The starting design is a nanobody (VHH) of 118 residues, modelled against a type 11 methyltransferase from Micromonosporaceae. Every structure and outcome described here is computed, and none has been measured.

Target sequence: MTTTTGYMFDNSTDEAARQLRFLGEILDSGTRRILTEIGLRPGWKVTDLGAGAGTLTSWLADQVGPGGHVTAVDLDPRYIPAGANVTVRAGDIRTMELDGSQQAVVARLVLMHLPEREQVLAQLVHALAPGGAIVVEDWDCTWRDMIRRSPSPRATQLVEQFQECLQSFGESRGADMGWAKRAQEAMLRLGLMDVESRIESRSWYGGTGICLLHRSNSIQREPQLLEAGMTHEDLAELRQVLMDPELVLSGYLMHSTVGRRPSPA

Starting nanobody: QVQLVESGGGMVQPGGSLRLSCAASGFPLIYFYMSWVRRAPGKGPEWVSTILGGNGKTNYADSVKGRFTISRDNAKNTLYLQMNSLKPEDTALYYCAAERGLFGPVHWGQGTQVTVSS

The predicted pose of the binder on its target:
């Protein structure tokens, strides 16, 4: 009958913390590879924008060592671990000043959600030291051919309906679902050098990776899904489907776009 | 840390008005997707309205469109829901919610009760 305020409206954050962990599990290995390829090394100053659970921040702190520094920025820094070479800043990237000394700036799943994304990108370029790199990683959510294997036509229907609702919510919230495809052009317009974009996705069995993220979203955004026409029964079944090892989903296409600030003379 | 506290609920006759407030602390609300969600007795949650952080664009459920207005006061870091022409079916516990993008967690307030009856 009446849902308690327990798991759905409860800021004890069990589900919030799980969702942030799932994002790290899906994304961190690709991001680490990109950062290694751009030359991340001891002594660097690096900014991690939208640090979330801070798992990338912790790895960065280890990589740059005691002679380097990591600035981790998030609107909600609760989950970012402290460290001797880590400064944790609660704040809005749109108004935050960074000095021009960063060897790298990473913005992962940030710019796609900001209507001011190109203005913010320009500001982040000015946070870089000459020769420093910016790494922008955002999902292209316009690619929707995600079901690689389905246990039933009902499972297919539920996953497709859920994806349709998420895209509608993103658009209504000012997210640009295709921004990732345009990040390279934006960097080129800003005069960044050595601009490259890498596109990755992988498959996940039910109960893993992107399927766990989708399940968490279905829980946390239940009111919007009900308003969009999914029933309580649909959502209960969807959550079971997302745990079913006979389901195989691709993740969204991650565009990792890298550019370097030119050295002036 | 992130906290959302609703107020302004109460009892009102059909056709009346109320204004709900949601005071946010620990973050600037302008940069979250802010929503009102309600739960009537014995029913599941129902999305009511959203205001976007950056551009302030608003959206409403069909059941409240034209009667309810979502707004914010950035200086007070407070979200509002002006509810006019209230009906008995608007009786519910009203929550505010903050979302940090599509793939991040949702933060909830504790709710404020609205009761519309003769």
């Amino acid at each position: 009958m009446t849902t308690t305020t327990g798991y759905m409206f409860d800021n004890s954050t069990d589900e919030a913390a799980r969702q942030l962990r799932f994002l790290g599990e899906i994304l961190d290995s690709g991001t680490r590879r990109i950062l290694t390829e751009i030359g991340l090394r001891p002594g660097w100053k690096v900014t991690d924008l939208g640090a979330g659970a801070g798992t990338l921040t912790s790895w960065l702190a280890d990589q740059v060592g005691p002679g380097g520094h990591v600035t981790a920025v998030d609107l909600d820094p609760r989950y970012i671990p402290a460290g001797a070479n880590v400064t944790v800043r609660a704040g809005d990237i749109r108004t935050m000043e960074l000095d021009g000394s960063q060897q790298a700036v990473v913005a992962r799943l940030v710019l796609m959600h900001l209507p001011e994304r190109e203005q913010v990108l320009a500001q982040l370029v000015h946070a870089l030291a000459p020769g420093g790199a910016i790494v922008v990683e955002d999902w292209d959510c316009t690619w929707r051919d995600m079901i690689r294997r389905s246990p039933s036509p009902r499972a297919t229907q539920l996953v497709e309906q859920f994806q349709e609702c998420l895209q509608s919510f993103g658009e209504s919230r000012g997210a640009d679902m295709g921004w990732a495809k345009r990040a390279q052009e934006a960097m080129l317009r800003l005069g960044l050098m050595d601009v490259e974009s890498r596109i990755e996705s992988r498959s996940w069995y039910g109960g893993t990776g992107i399927c766990l993220l989708h399940r968490s979203n279905s829980i946390q955004r239940e009111p919007q899904l009900l308003e969009a026409g999914m029933t309580h029964e649909d959502l209960a079944e969807l959550r079971q489907v997302l745990m079913d090892p006979e389901l195989v989903l691709s993740g969204y296409l991650m565009h990792s776009t890298v550019g370097r600030r030119p050295s002036p003379a | 840390q992130v906290q959302l506290v609703e107020s302004g609920g109460g009892m009102v006759q059909p056709g009346g008005s109320l204004r709900l407030s949601c005071a946010a602390s620990g973050f600037p609300l302008i940069y979250f997707y802010m929503s009102w969600v309600r739960r009537a007795p014995g029913k599941g949650p129902e999305w009511v309205s959203t205001i976007l952080g950056g551009n302030g664009k608003t959206n409403y459920a069909d059941s409240v469109k034209g009667r309810f207005t979502i707004s914010r006061d950035n200086a007070k870091n407070t979200l509002y829901l002006q509810m006019n022409s209230l009906k008995p079916e608007d009786t519910a516990l009203y929550y505010c919610a903050a979302e940090r993008g599509l793939f991040g967690p949702v933060h909830w307030g504790q709710g404020t009760q609205v009761t519309v009856s003769s």

Residues are numbered sequentially along each chain, without an antibody numbering scheme. The nanobody's CDR3 lies against a largely helical part of the target. Its L102 rests on target F169, G170 and M177, and its F103 sits among target M112, H113, W139, C141 and Y252. Binder E99 forms salt bridges with target R173 and R221, while the loop's backbone hydrogen-bonds to target Q19, H113, N217, Q220 and R221. CDR1 lies by target L75, D92 and R94, CDR2 by target S172 and R173, and the framework against target F9 and P223.

Each variant is made from the best design so far, called the reference, and compared with it. Its substitutions are carried forward only if it ranks better.

## Variant 1: E99T and F103M

With E99T and F103M in CDR3, predicted binding is far weaker. The variant has no reliably modelled pose, so any explanation rests on the old contacts. Threonine is too short and lacks the charge to reproduce the salt bridges to target R173 and R221. Methionine remains hydrophobic but offers no flat ring to target W139 and Y252. Either loss could be responsible.

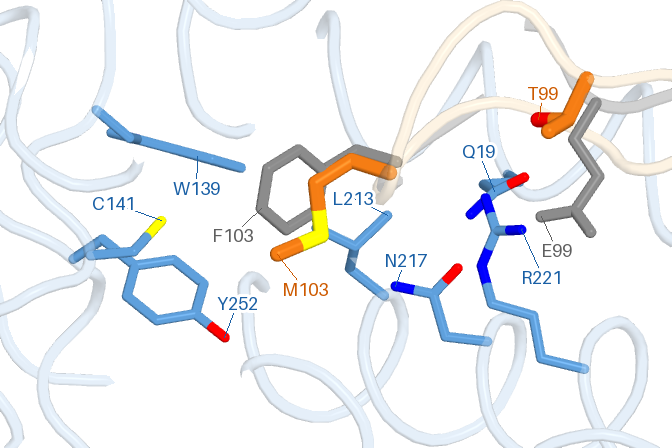
Binder F103M and E99T near target W139, R221 and Y252, with old side chains gray, new ones orange and target residues blue. Here and below, any dashes link polar atoms that lie close in one sampled model; only those that persist from model to model count as bonds in the text.

## Variant 2: T50V and F103Y

Combining T50V in CDR2 with F103Y in CDR3 gives a variant that ranks worse. Binder T50 only grazes target R173, whereas F103 is surrounded by mostly nonpolar side chains. Tyrosine keeps the ring but adds a hydroxyl that needs room and a hydrogen-bond partner. That makes F103Y the likelier cause, though the new pose is uncertain and the substitutions are not separated.

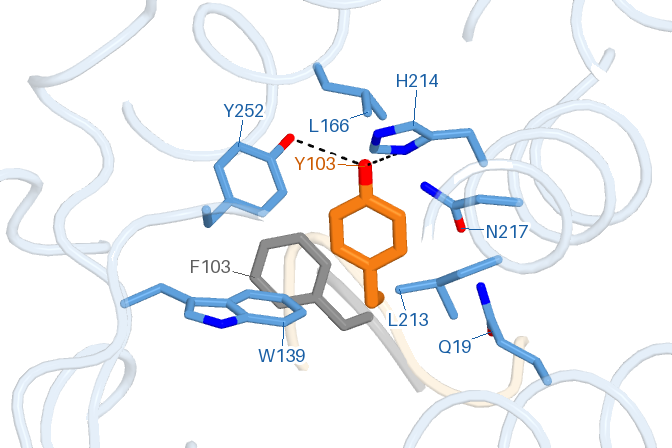
Binder F103Y among target Q19, W139, L213 and Y252.

## Variant 3: E99Y and G104S

The CDR3 pair E99Y and G104S comes out behind in the prediction. Tyrosine puts a bulky, neutral ring where a carboxylate pairs with target arginines and hydrogen-bonds to target Q224. Binder G104 bonds to target R221 through its backbone, which serine could in principle also do. The lost charge is a plausible explanation, but there is no dependable pose to confirm it.

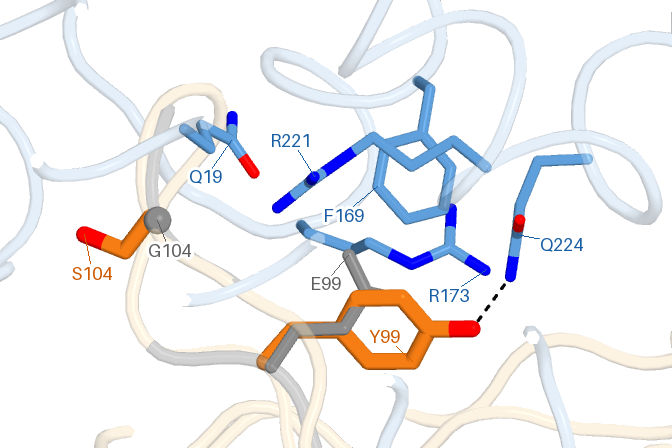
Binder E99Y and G104S with target R173, R221 and Q224.

## Variant 4: Y33F, R100N and F103V

Y33F in CDR1, together with R100N and F103V in CDR3, underperforms in silico. Phenylalanine lacks the hydroxyl with which binder Y33 can bond to the backbone of target H113. Asparagine cannot keep the salt bridge to target D74, and valine fills much less space beside target W139. The variant cannot be placed with confidence, and the cost cannot be divided among the substitutions.

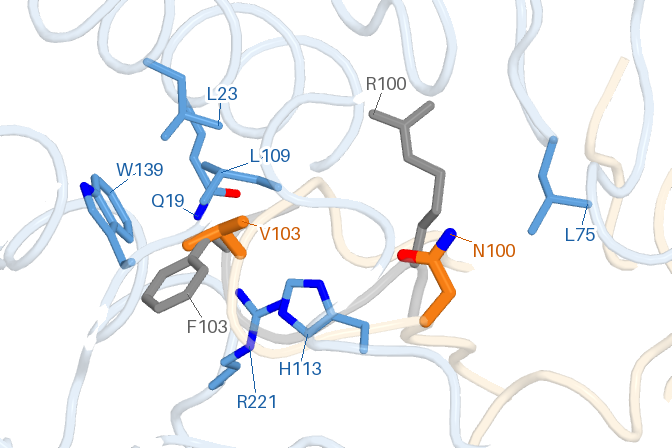
Binder F103V and R100N with target L75, H113 and W139.

## Variant 5: Y31S and G104L

Y31S in CDR1 and G104L in CDR3 come out ahead in the prediction, and both enter the reference. Serine keeps the hydrogen bond to target D92 and touches target L75, giving up the tyrosine's packing against target D92 and R94. A small hydroxyl group appears sufficient at this polar patch.

Binder L104 retains the backbone hydrogen bond to target R221, and the backbone of neighboring L102 now bonds to that arginine too. Replacing a flexible glycine may steady the loop, although neither substitution can be credited alone.

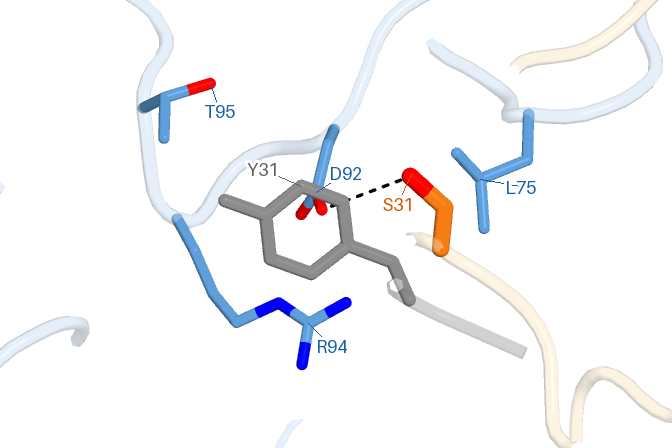
Binder Y31S beside target L75, D92 and R94.

## Variant 6: F32Y and L52Q

F32Y in CDR1 and L52Q in CDR2 leave predicted binding about the same, so neither is kept. Tyrosine rests on target L75 as phenylalanine does. Glutamine still lies against target R173 and adds a hydrogen bond to the backbone of target S172. Elsewhere, binder E99 gains packing against target R173, and binder H107 a hydrogen bond to target D76. These additions bring no clear benefit, perhaps because new polar contacts must displace water.

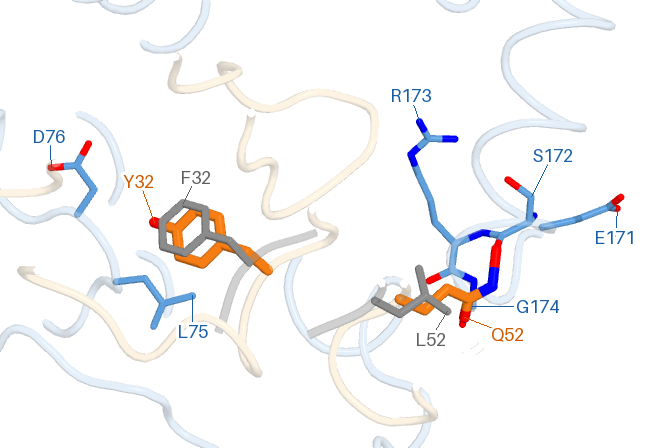
Binder L52Q and F32Y with target L75, S172 and R173.

## Variant 7: F103W and P105F

Predicted affinity decreases sharply with F103W and P105F in CDR3. In the reference, F103 already fits against target M112, W139, C141 and Y252, and P105 lies on the helix bearing target A16, Q19 and L20. Both replacements are larger, and removing proline also frees the backbone. Crowding or a changed loop shape could explain why no convincing pose emerges.

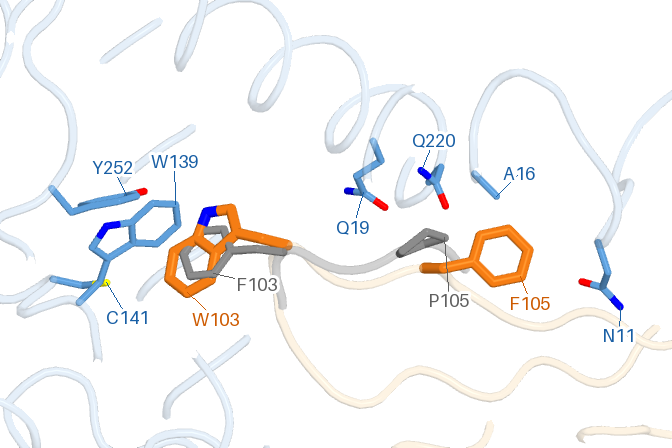
Binder F103W and P105F with target A16, Q19, W139 and Y252.

## Variant 8: L52I and G54D

The CDR2 variant carrying L52I and G54D ranks about level with the reference, which stays unchanged. Isoleucine takes over leucine's contact with target R173, suggesting that the exact shape matters little here. Binder G54 only brushes target R94, and the aspartate finds no lasting partner despite that nearby positive charge.

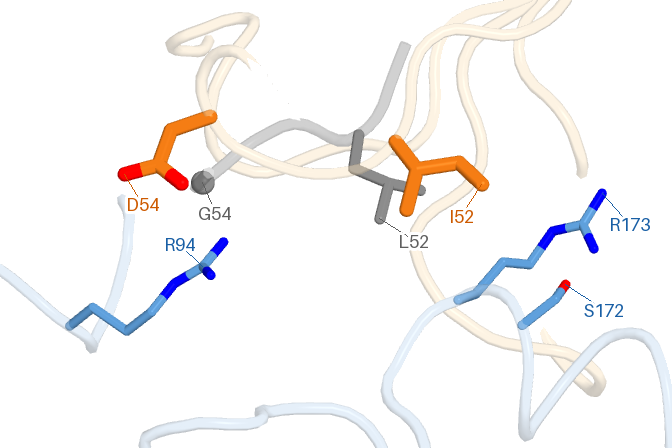
Binder L52I and G54D with target R94, S172 and R173.

## Variant 9: F27W and L104Q

F27W in CDR1 and L104Q in CDR3 make no appreciable difference to predicted affinity and are not retained. Tryptophan turns a marginal contact with target L75 into closer packing. Glutamine adds a hydrogen bond to the backbone of target L109 while preserving the main-chain bond to target R221. That bond, shared by both residues at position 104, may matter more than their difference in polarity.

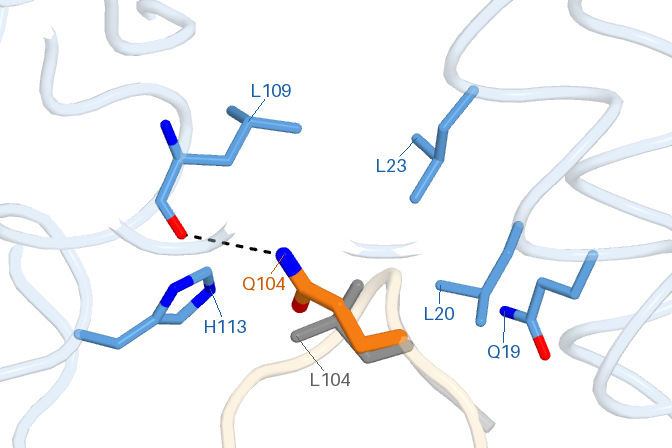
Binder L104Q near target L20, L23, L109 and H113.

## Variant 10: E99L, L102W and F103V

With E99L, L102W and F103V together in CDR3, the design ranks far worse. Leucine cannot form salt bridges with target R173 and R221. Tryptophan may be too large for the place that binder L102 occupies against target L166, F169 and M177, and valine too small to replace the adjacent ring. The pose is unresolved, so these remain inferences.

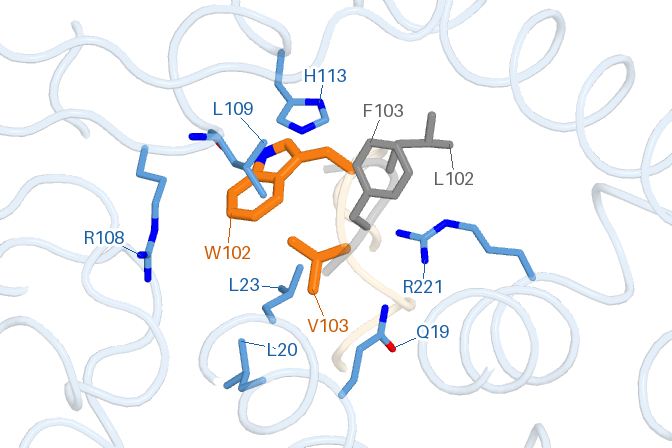
Binder L102W and F103V, laid onto the earlier design's pose, with target Q19, L109, H113 and R221.

## Variant 11: L102E and H107K

The CDR3 substitutions L102E and H107K put the variant far behind in the prediction. Binder H107 makes only glancing contact with target N11 and R78 in this reference, while L102 sits against hydrophobic side chains. Burying glutamate there would mean stripping water from a charge, which is costly. This is the more likely source of the decline, although no trustworthy pose shows it.

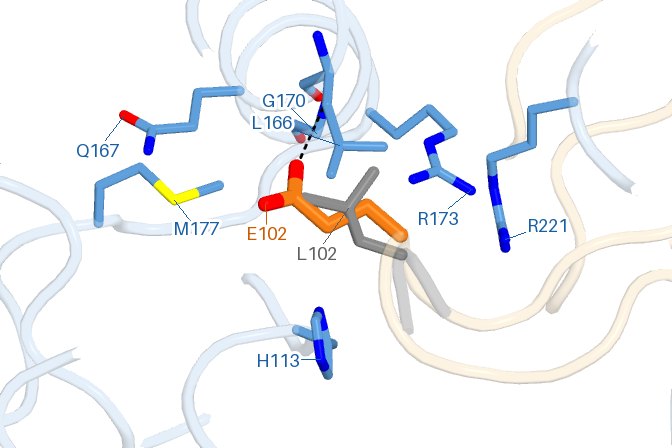
Binder L102E with target H113, L166, G170 and M177.

## Variant 12: F32D, G101P and P105N

Predicted binding is much weaker with F32D in CDR1 and G101P and P105N in CDR3. Aspartate is a poor partner for target L75, and asparagine replaces proline's nonpolar contact with target A16 and L20. Proline at position 101 restricts a backbone that hydrogen-bonds to target R221. Both packing and loop shape may suffer, and the nanobody's placement becomes uncertain.

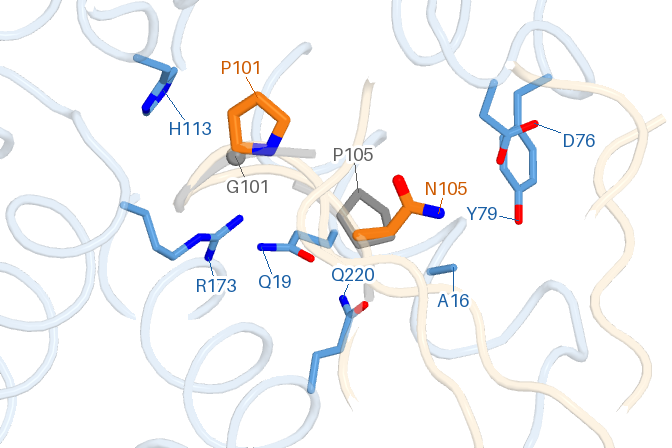
Binder P105N and G101P with target A16, Q19, H113 and R173.

## Variant 13: Y33T and F103P

Y33T in CDR1 with F103P in CDR3 underperforms by a wide margin in silico. Threonine probably cannot reach the backbone of target H113 and R173 as tyrosine does. Proline removes the aromatic ring at position 103 along with the backbone NH, which may break the hydrogen bond to target Q19. No reliable pose is available to distinguish these effects.

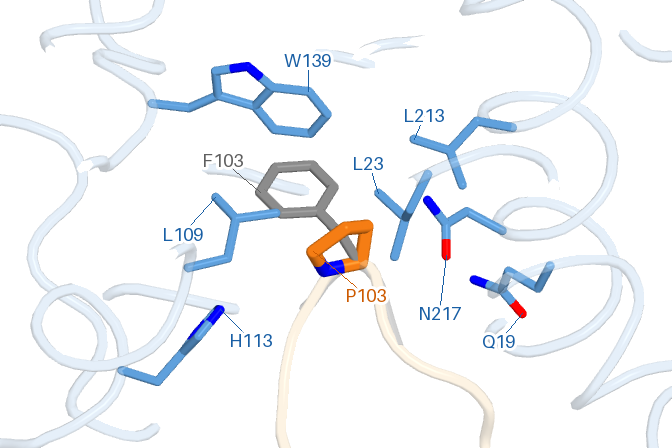
Binder F103P with target Q19, L23, H113 and W139.

## Variant 14: G54Y, R100H and L104A

Predicted affinity increases with G54Y in CDR2 and R100H and L104A in CDR3, and this variant becomes the reference. Tyrosine lies against target P115 and G174, a surface that glycine leaves unused. Histidine keeps the contact with target L75 but gives up the salt bridge to target D74, and alanine preserves the backbone bond to target R221.

Elsewhere, binder E99 gains packing against target R173 and binder H107 bonds to target D76, while framework P45 loses its contact with target F9 and framework W108 its backbone bond to target N11. The new aromatic packing is a plausible source of the gain, though it is not tested alone. In this combination, both the arginine and the leucine are dispensable.

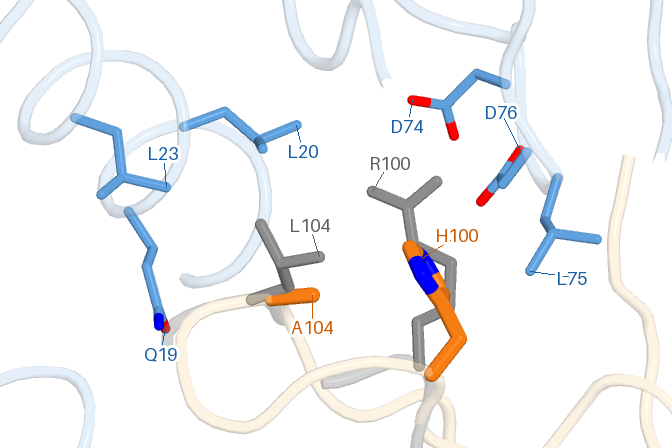
Binder R100H and L104A with target L20, L23, D74 and L75.

## Variant 15: L102F, F103I and A104V

The consecutive CDR3 substitutions L102F, F103I and A104V rank far worse than the reference. The segment stays hydrophobic, but a rigid ring replaces the leucine beside target L166 and M177, and the ring beside target W139 disappears. Isoleucine and valine also branch close to a backbone that bonds to target Q19 and R221. Although the pose is uncertain, the result suggests that this site selects for shape as well as hydrophobicity.

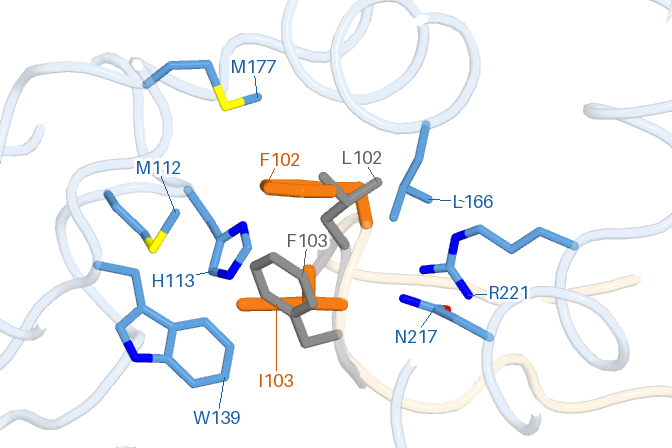
Binder L102F and F103I with target M112, W139, L166 and M177.

## Variant 16: H100V and F103N

H100V and F103N in CDR3 greatly weaken predicted binding. Valine might still touch target L75 as histidine does, but the model is too uncertain to tell. Asparagine brings a small, polar amide to the nonpolar surroundings of target M112, W139 and C141. Loss of the phenyl ring would be consistent with every earlier variant that replaces binder F103.

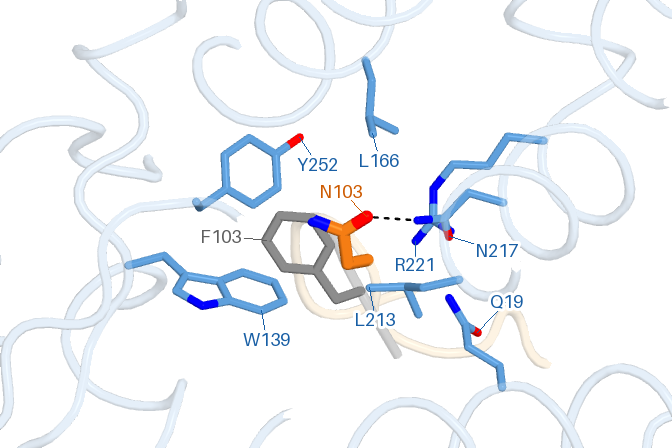
Binder F103N with target Q19, W139, L213 and Y252.

## Variant 17: Y33D and G53S

The variant with Y33D in CDR1 and G53S in CDR2 outperforms the reference in silico and replaces it. Aspartate gives up tyrosine's hydrogen bonds to the target backbone, but stays against target R173 and forms a salt bridge with it. Binder E99 loses its packing against that arginine while keeping its own salt bridge there. Serine hydrogen-bonds to target R94 from a position that had no steady contact.

Both new side chains suit an arginine partner, and either may contribute. The earlier Y33F and Y33T offer no negative charge, but they also accompany replacements of F103, so their outcomes say little about position 33 itself.

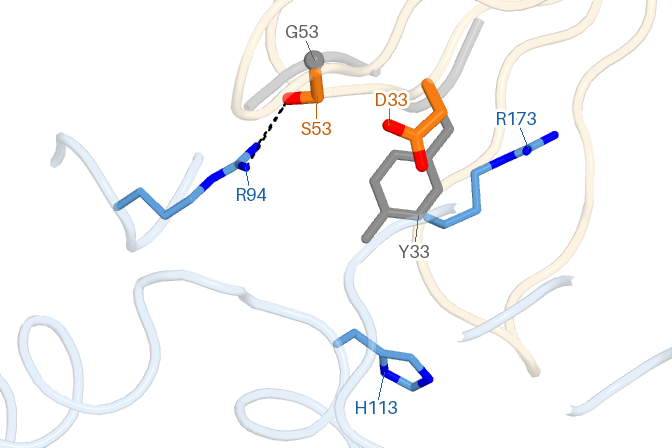
Binder Y33D and G53S with target R94, H113 and R173.

## The final design

Variant 17 is the best design overall and ranks far better than the start, with a predicted interface of moderate confidence. Relative to the starting nanobody, it carries Y31S, Y33D, G53S, G54Y, R100H and G104A.

Final nanobody: QVQLVESGGGMVQPGGSLRLSCAASGFPLISFDMSWVRRAPGKGPEWVSTILSYNGKTNYADSVKGRFTISRDNAKNTLYLQMNSLKPEDTALYYCAAEHGLFAPVHWGQGTQVTVSS

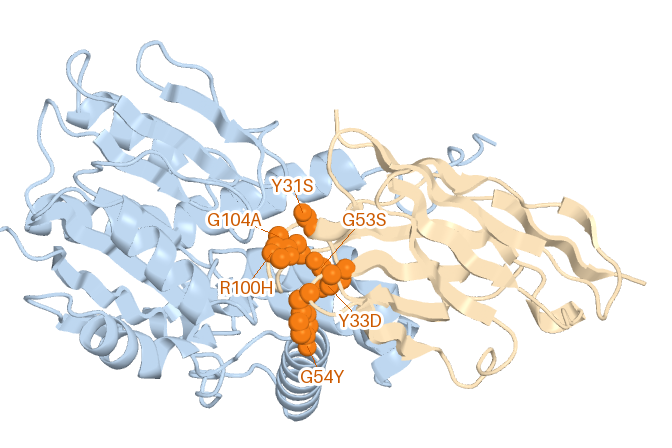
The whole final complex, with the target pale blue, the binder pale orange and the side chains that differ from the start as orange spheres.

The predictions favor preserving the center of CDR3: leucine at binder position 102 against target L166, F169 and M177, phenylalanine at 103 against target W139 and Y252, and glutamate at 99 beside target R173. They also favor keeping binder G101 and P105, which probably shape the loop for its backbone hydrogen bonds. Every variant altering these positions falls behind, though always with more than one substitution. Position 104 accommodates alanine, leucine or glutamine with its backbone bond to target R221 intact, and histidine serves at 100.

Around that center, the favored binder has a small hydroxyl side chain at 31 for target D92, an aromatic ring at 32 for target L75, aspartate at 33 for target R173, serine at 53 for target R94 and tyrosine at 54 for target P115 and G174. Added hydrogen bonds do not by themselves ensure stronger predicted binding. The changes the predictions most consistently disfavor are removing the charge at binder position 99, putting charge or bulk at 102, and altering the size, shape or polarity of the ring at 103.